# Shaping a nanobody against an Actinomadura NTF2 family protein

Target sequence: MTSPVLTDQNRLLVLEAVSRFGASDIAGFTELLGEDFVSHNPRVAHDPATQSGRQAFADFLSGPGSAHLRDATVAAKHVLADDALVAVHTHVATPQGDLATVDLFRLDAGKIVEHWDVVQPVPEQVLHPHGMF

Starting nanobody: QVQLQESGGGLVQPGGSLRLSCIASGRTLDSLAFGWFRQVPGKERTFVSGIFGRGSITYYVNSVKGRFTISRDRAKNTVYLQMNSLKPEDTAVYYCAALDLKSFKTYWGQGTQVTVSS

Co-folded model of the target and the binder:
């Protein structure tokens, strides 16, 4: 059973986070993460013995492995939320090609504490008129 | 503490337009995320549109894209929802909500009725 008030709060928090990410406001995005934030993105290096998960993700977002995302245009297409998780379906347009992503965020006590993503390239040719968004 | 007051609702014919206003007091808009929600009697309140990233980024649910525009006026501490091409299914009580990102507290207005009569 979900809490409608908490669900609404989680939706707004994650849309703000995605918006800060899309505006290249890495510091502002990072403020919305819990200190022990965990990302399951396989490209994010993190040694928990030496740094927080929040700092590891901030380092990734500022580093060379994410450089293509800093020039991206980010548009949320669908948002699903309950009292613990928010899923955001996003069009990420980069100079190197477009991506269709789904990012899952787990919320706890007003912070984003856990993250998963699925990333699919938008191909040059889609075999139907519906597009990918 | 933040207080929100909606206005601009009313009765309108299908295809008509209304502009809703949400005046915030107690704090400036820069520290808050804003959303418009609507509720039909007997159903859950649903998200309609939001303005984020210090007012530069907007989001709309599919049912209102291209018809509704959210905006803000920092000088008046006000968020607007311009509603064009209104349909009977847009009939609802519209609520403005503000989320304080530091305290994780949400403030709600009292609501303003929008009625689109066919």

The target is a nuclear transport factor 2 (NTF2) family protein from an unclassified Actinomadura. The site centers on a helix that presents hydrophobic Leu12, Leu13 and Leu15 among polar Asp8, Gln9, Glu16 and Ser19. Beside it runs a target strand carrying Ala76, Lys77, His78 and Val79.

The nanobody meets this surface with its CDR2 and CDR3 loops and part of its framework. Residues are numbered sequentially along each chain, not by an antibody scheme. Each round makes one or two swaps in the working design, the best nanobody so far. Nothing here is measured: the structures are predictions, and every binding outcome is inferred from them.

## The loops over the helix

Q: In round 1, what comes of swapping leucine 99 to methionine in CDR3?

A: Computed binding goes down sharply. Leu99 rests against the target's Gln9, Leu12 and Leu13, whereas the methionine variant has no reliable predicted placement. Both side chains are hydrophobic, so leucine's branched shape probably matters too.

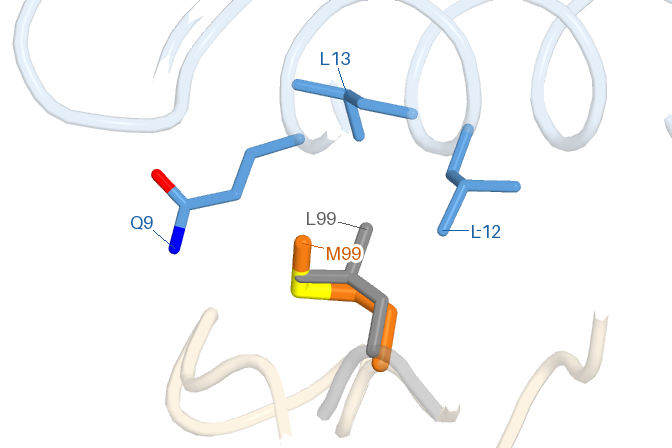
Leucine 99 to methionine, with the old side chain gray, the new one orange, and target Gln9, Leu12 and Leu13 blue. The close-ups each come from a single predicted structure, whose polar contacts are dashed; only those that persist from model to model count as bonds in the text.

Q: How does round 2 fare with alanine 33 to glycine in CDR1 and phenylalanine 52 to leucine in CDR2?

A: It ranks far worse. Ala33 only grazes target Glu16, while Phe52 covers the helix at Leu12, Leu15 and Glu16. With both changed, the model cannot settle on a complex. Losing the ring is a plausible cause, but the glycine may contribute.

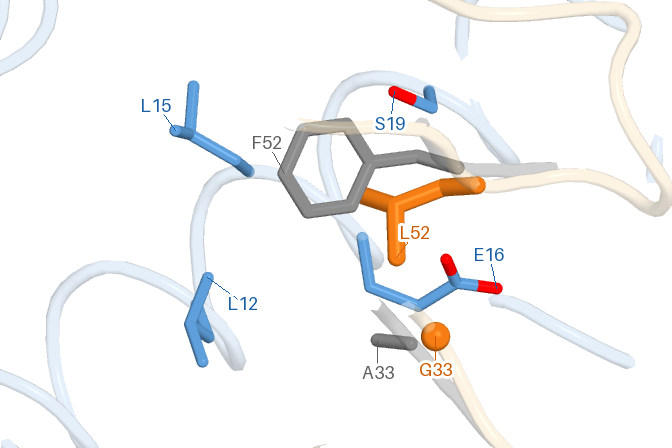
Phenylalanine 52 to leucine and alanine 33 to glycine, with target Leu12, Leu15, Glu16 and Ser19.

Q: What does leucine 99 to phenylalanine do in round 3?

A: The nanobody is much less likely to bind, by the model. No dependable pose remains, and the ring may be too bulky for the space leucine fills beside target Gln9, Leu12 and Leu13.

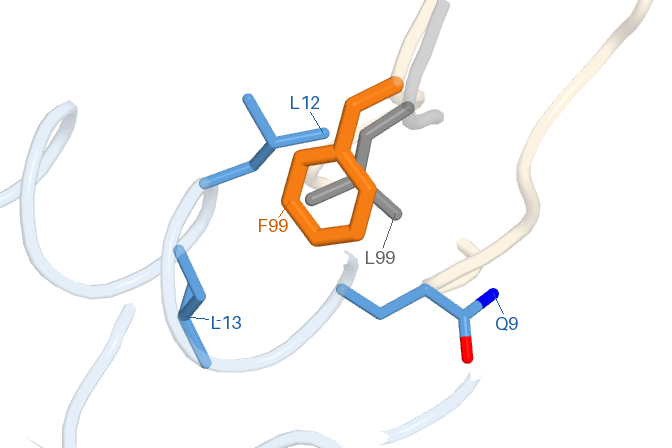
Leucine 99 to phenylalanine, beside target Gln9, Leu12 and Leu13.

Q: And phenylalanine 52 to asparagine, in round 4?

A: This swap is computed to be highly unfavorable, and the nanobody's position becomes uncertain. A small polar amide presumably cannot replace the broad nonpolar face that Phe52 lays over target Leu12 and Leu15.

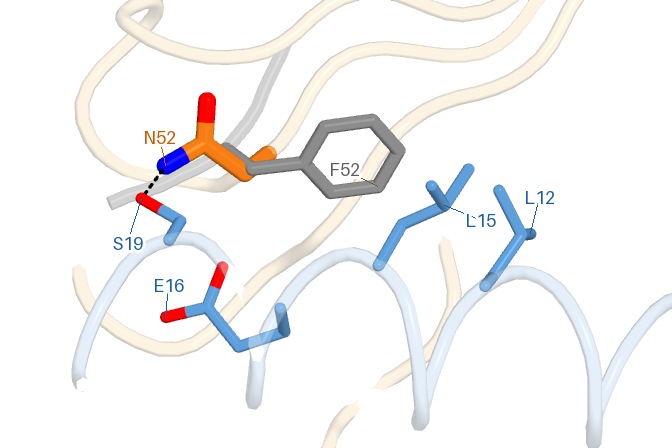
Phenylalanine 52 to asparagine, near target Leu12, Leu15, Glu16 and Ser19.

## The strand and the start of the helix

Q: Round 5 pairs tyrosine 59 to phenylalanine in CDR2 with leucine 99 to valine. What follows?

A: The pair is predicted to diminish binding greatly. Tyr59 bridges the target's helix and strand, touching Leu15, Ala76 and Val79. The swaps remove its hydroxyl and shorten the side chain facing target Leu12 and Leu13, but without a trustworthy pose their effects cannot be separated.

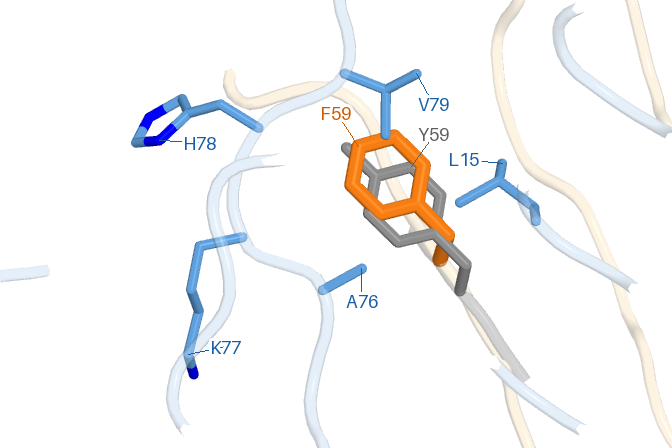
Tyrosine 59 to phenylalanine, with target Leu15 and Ala76 through Val79.

Q: What happens in round 6, with phenylalanine 104 to tryptophan in CDR3?

A: It ranks about the same, and Phe104 stays. Either ring touches target Gln9, Leu13 and Gly110, and the backbone hydrogen bond to Gln9 persists. Trp104 lacks the contact with target Leu6, and nanobody Phe47 leaves target Leu15. In possible compensation, nanobody Gly53 gains a backbone hydrogen bond to target Ser19, and Tyr59 reaches target His78.

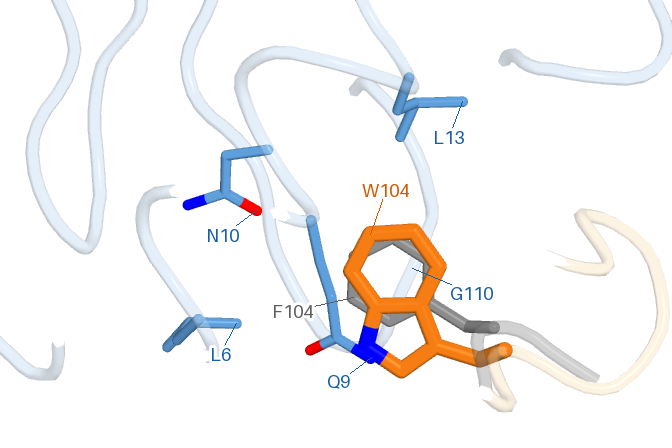
Phenylalanine 104 to tryptophan, among target Leu6, Gln9, Leu13 and Gly110.

Q: Round 7 swaps glycine 35 to lysine in CDR1 and threonine 106 to leucine in CDR3. With what result?

A: Computed binding drops steeply, and no convincing complex emerges. Gly35 lies just within reach of target Leu12, so lysine may crowd a charge against that hydrophobic surface. Leucine also cannot supply Thr106's hydrogen bond to target Gln9. Either swap could be responsible.

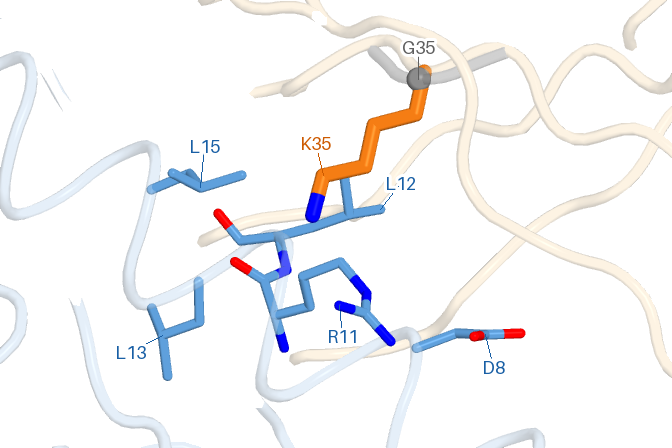
Glycine 35 to lysine, near target Asp8, Arg11, Leu12 and Leu15.

Q: Where does round 8 land with phenylalanine 104 to arginine and threonine 106 to asparagine?

A: It ranks far below the working design. Both original residues hold target Gln9, and Phe104 also lies against target Leu6 and Leu13. The variant cannot be placed with confidence. Charged arginine may suit those leucines poorly, though it is not tested alone.

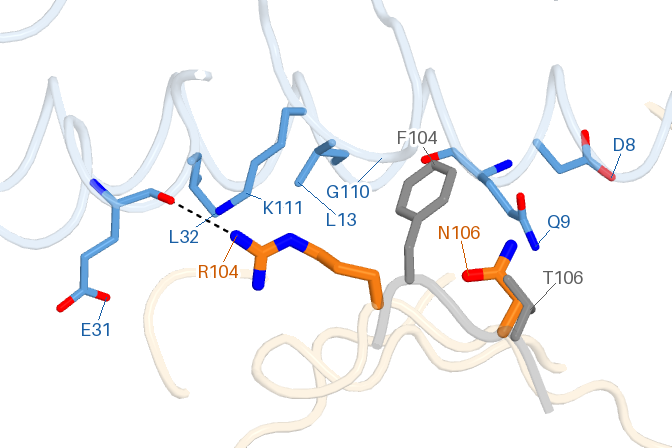
Phenylalanine 104 to arginine and threonine 106 to asparagine, with target Asp8, Gln9, Leu13 and Gly110.

Q: What about round 9, with isoleucine 57 to valine in CDR2 and threonine 106 to proline?

A: Together they are predicted to boost binding greatly, and both enter the working design. Val57 touches target Ser19 as isoleucine does. Pro106 stays against target Gln9 but gives up the hydrogen bond, and nanobody Leu101 loses touch with target Leu32. These contacts do not explain the gain. Proline may stiffen CDR3 in a useful shape, but neither swap is isolated.

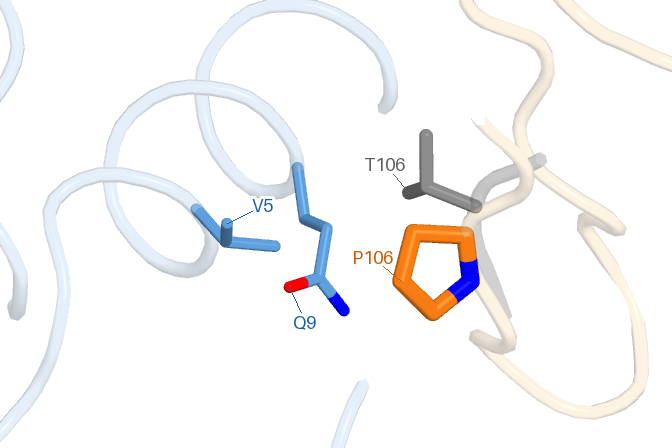
Threonine 106 to proline, beside target Val5 and Gln9.

## CDR2 and CDR3 across the helix and strand

Q: How do phenylalanine 52 to tyrosine and leucine 99 to phenylalanine affect this design in round 10?

A: By the model, binding becomes far less likely. Phe52 and Leu99 both press on target Leu12, and enlarging them together leaves no credible pose. Crowding would fit round 3, while the effect of the added hydroxyl alone remains unknown.

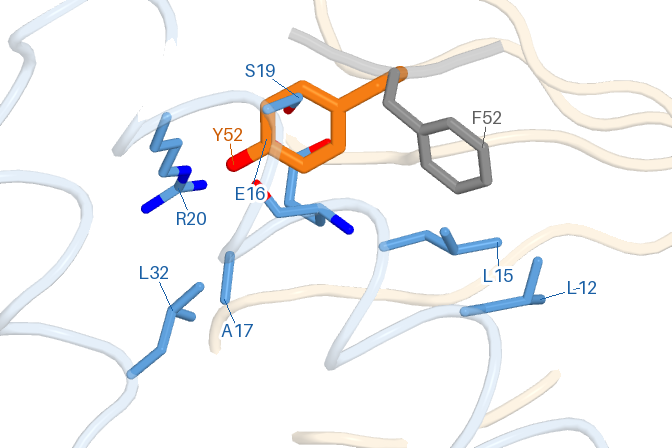
Phenylalanine 52 to tyrosine, near target Leu12, Leu15, Glu16 and Ser19.

Q: Round 11 combines tyrosine 59 to phenylalanine with leucine 99 to serine. How does it compare?

A: It ranks worse, though a pose survives. Phe59 keeps the contacts with target Leu15, Ala76 and Val79 and adds Lys77, but lacks the hydrogen bond that Tyr59 now makes to the Val79 backbone. Ser99 merely brushes target Gln9 and Leu12 and no longer reaches Leu13. Both losses may count.

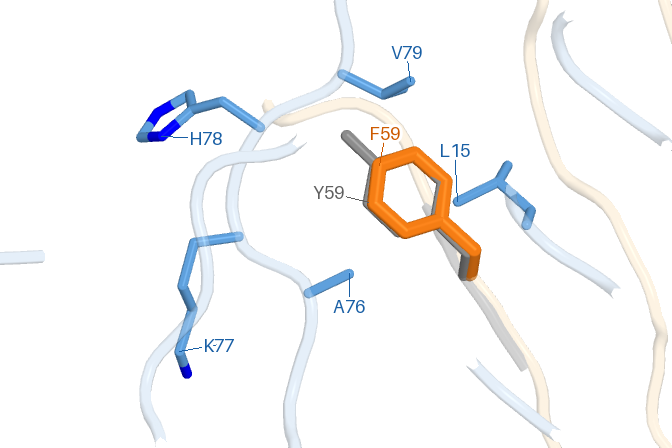
Tyrosine 59 to phenylalanine, beside target Leu15, Ala76, Lys77 and Val79.

Q: What is the effect of valine 57 to asparagine and leucine 99 to asparagine in round 12?

A: Computed binding goes down, despite new hydrogen bonds. Asn57 and the backbone of nanobody Phe52 bond to target Ser19, Asn99 bonds to the backbone of target Gln9, and Tyr59 picks up target His78. However, position 99 loses target Leu13. The polar gains may not repay the lost hydrophobic contact and the cost of stripping water from the amides.

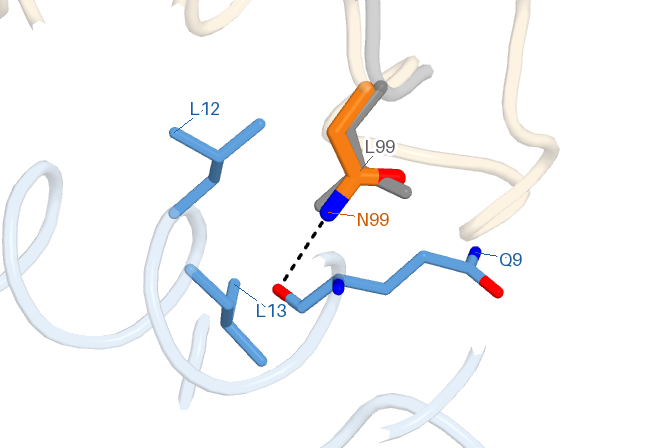
Leucine 99 to asparagine, with target Gln9, Leu12 and Leu13.

Q: In round 13, what does valine 57 to phenylalanine bring?

A: The swap is computed to be favorable and joins the working design. Where valine meets only target Ser19, the ring also reaches Val18 and Ala76, and nanobody Tyr59 adds a contact with target His78. The larger side chain appears to fill space between helix and strand.

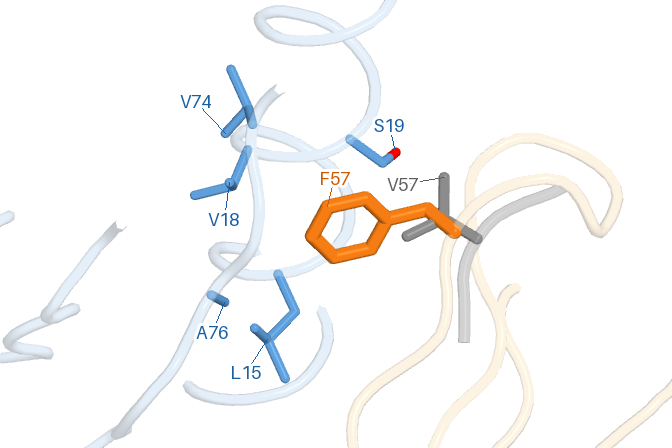
Valine 57 to phenylalanine, among target Leu15, Val18, Ser19, Val74 and Ala76.

Q: How does round 14 go, with phenylalanine 52 to isoleucine and tyrosine 59 to threonine?

A: The variant ranks far worse and has no well-defined pose. The two rings normally span the target from Leu12 and Leu15 across to His78 and Val79. Shorter, branched side chains probably cannot cover that distance or preserve the hydrogen bond to the strand.

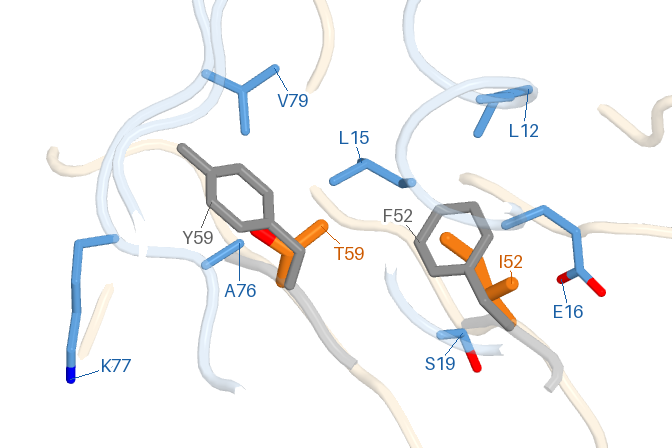
Phenylalanine 52 to isoleucine and tyrosine 59 to threonine, with target Leu12, Leu15, Ala76 and Val79.

## Along CDR3

Q: What does round 15 show for leucine 99 to glutamate?

A: It is predicted to diminish binding severely, and the model finds no firm arrangement for the chains. Leucine's place beside target Gln9, Leu12 and Leu13 is largely nonpolar, so burying a negative charge there is probably costly.

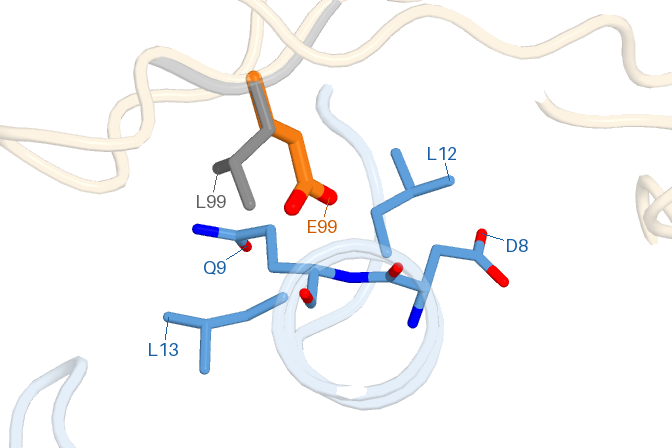
Leucine 99 to glutamate, near target Asp8, Gln9, Leu12 and Leu13.

Q: And serine 103 to threonine with lysine 105 to glutamate, in round 16?

A: Computed binding is essentially unchanged, and neither swap is kept. These positions make no consistent contact with the target before or after, which may be why even a charge reversal is tolerated.

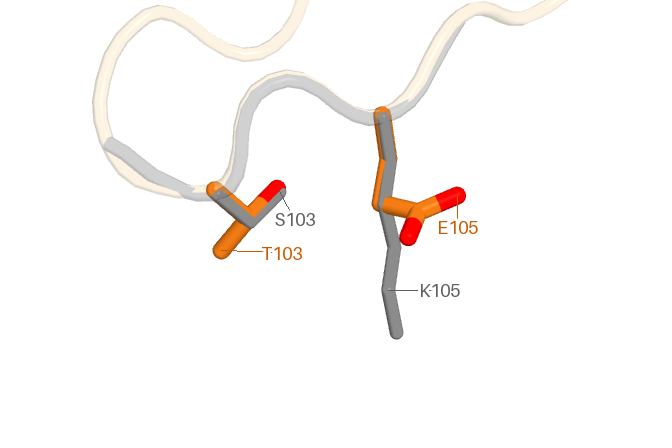
Serine 103 to threonine and lysine 105 to glutamate, with no target residue near enough to draw.

## The whole interface

The best design comes from round 13 and ranks far better than the start. Its net swaps are isoleucine 57 to phenylalanine and threonine 106 to proline.

Final nanobody: QVQLQESGGGLVQPGGSLRLSCIASGRTLDSLAFGWFRQVPGKERTFVSGIFGRGSFTYYVNSVKGRFTISRDRAKNTVYLQMNSLKPEDTAVYYCAALDLKSFKPYWGQGTQVTVSS

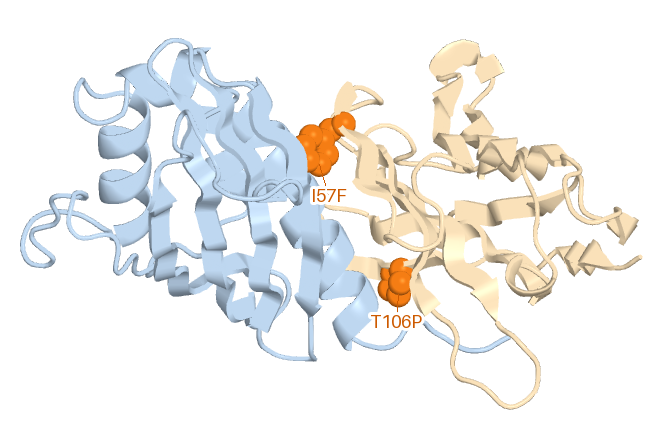
The final complex, with the target pale blue, the nanobody pale orange, and the changed side chains Phe57 and Pro106 as orange spheres.

The predictions favor a closely fitted hydrophobic cover for the target helix, made of the nanobody's aromatic Phe52, branched Leu99, and phenylalanine or tryptophan at 104. Toward the strand, they favor a ring at 57 and tyrosine at 59, whose hydroxyl can reach the target's Val79 backbone, although 59 is only varied alongside other swaps. Pro106, lying against target Pro4 and Gln9, belongs to the pair with the largest computed gain. Framework residues Phe37, Phe47 and Trp108 extend the contact surface, while the nanobody's Arg45, Gly53, Asn62 and Lys65 add hydrogen bonds.

By the model, the changes to avoid are those at Phe52 and Leu99, where every variant tried ranks worse, even with similar chemistry. Charges beside the target's leucines also appear unfavorable, as does trading hydrophobic fit for extra hydrogen bonds.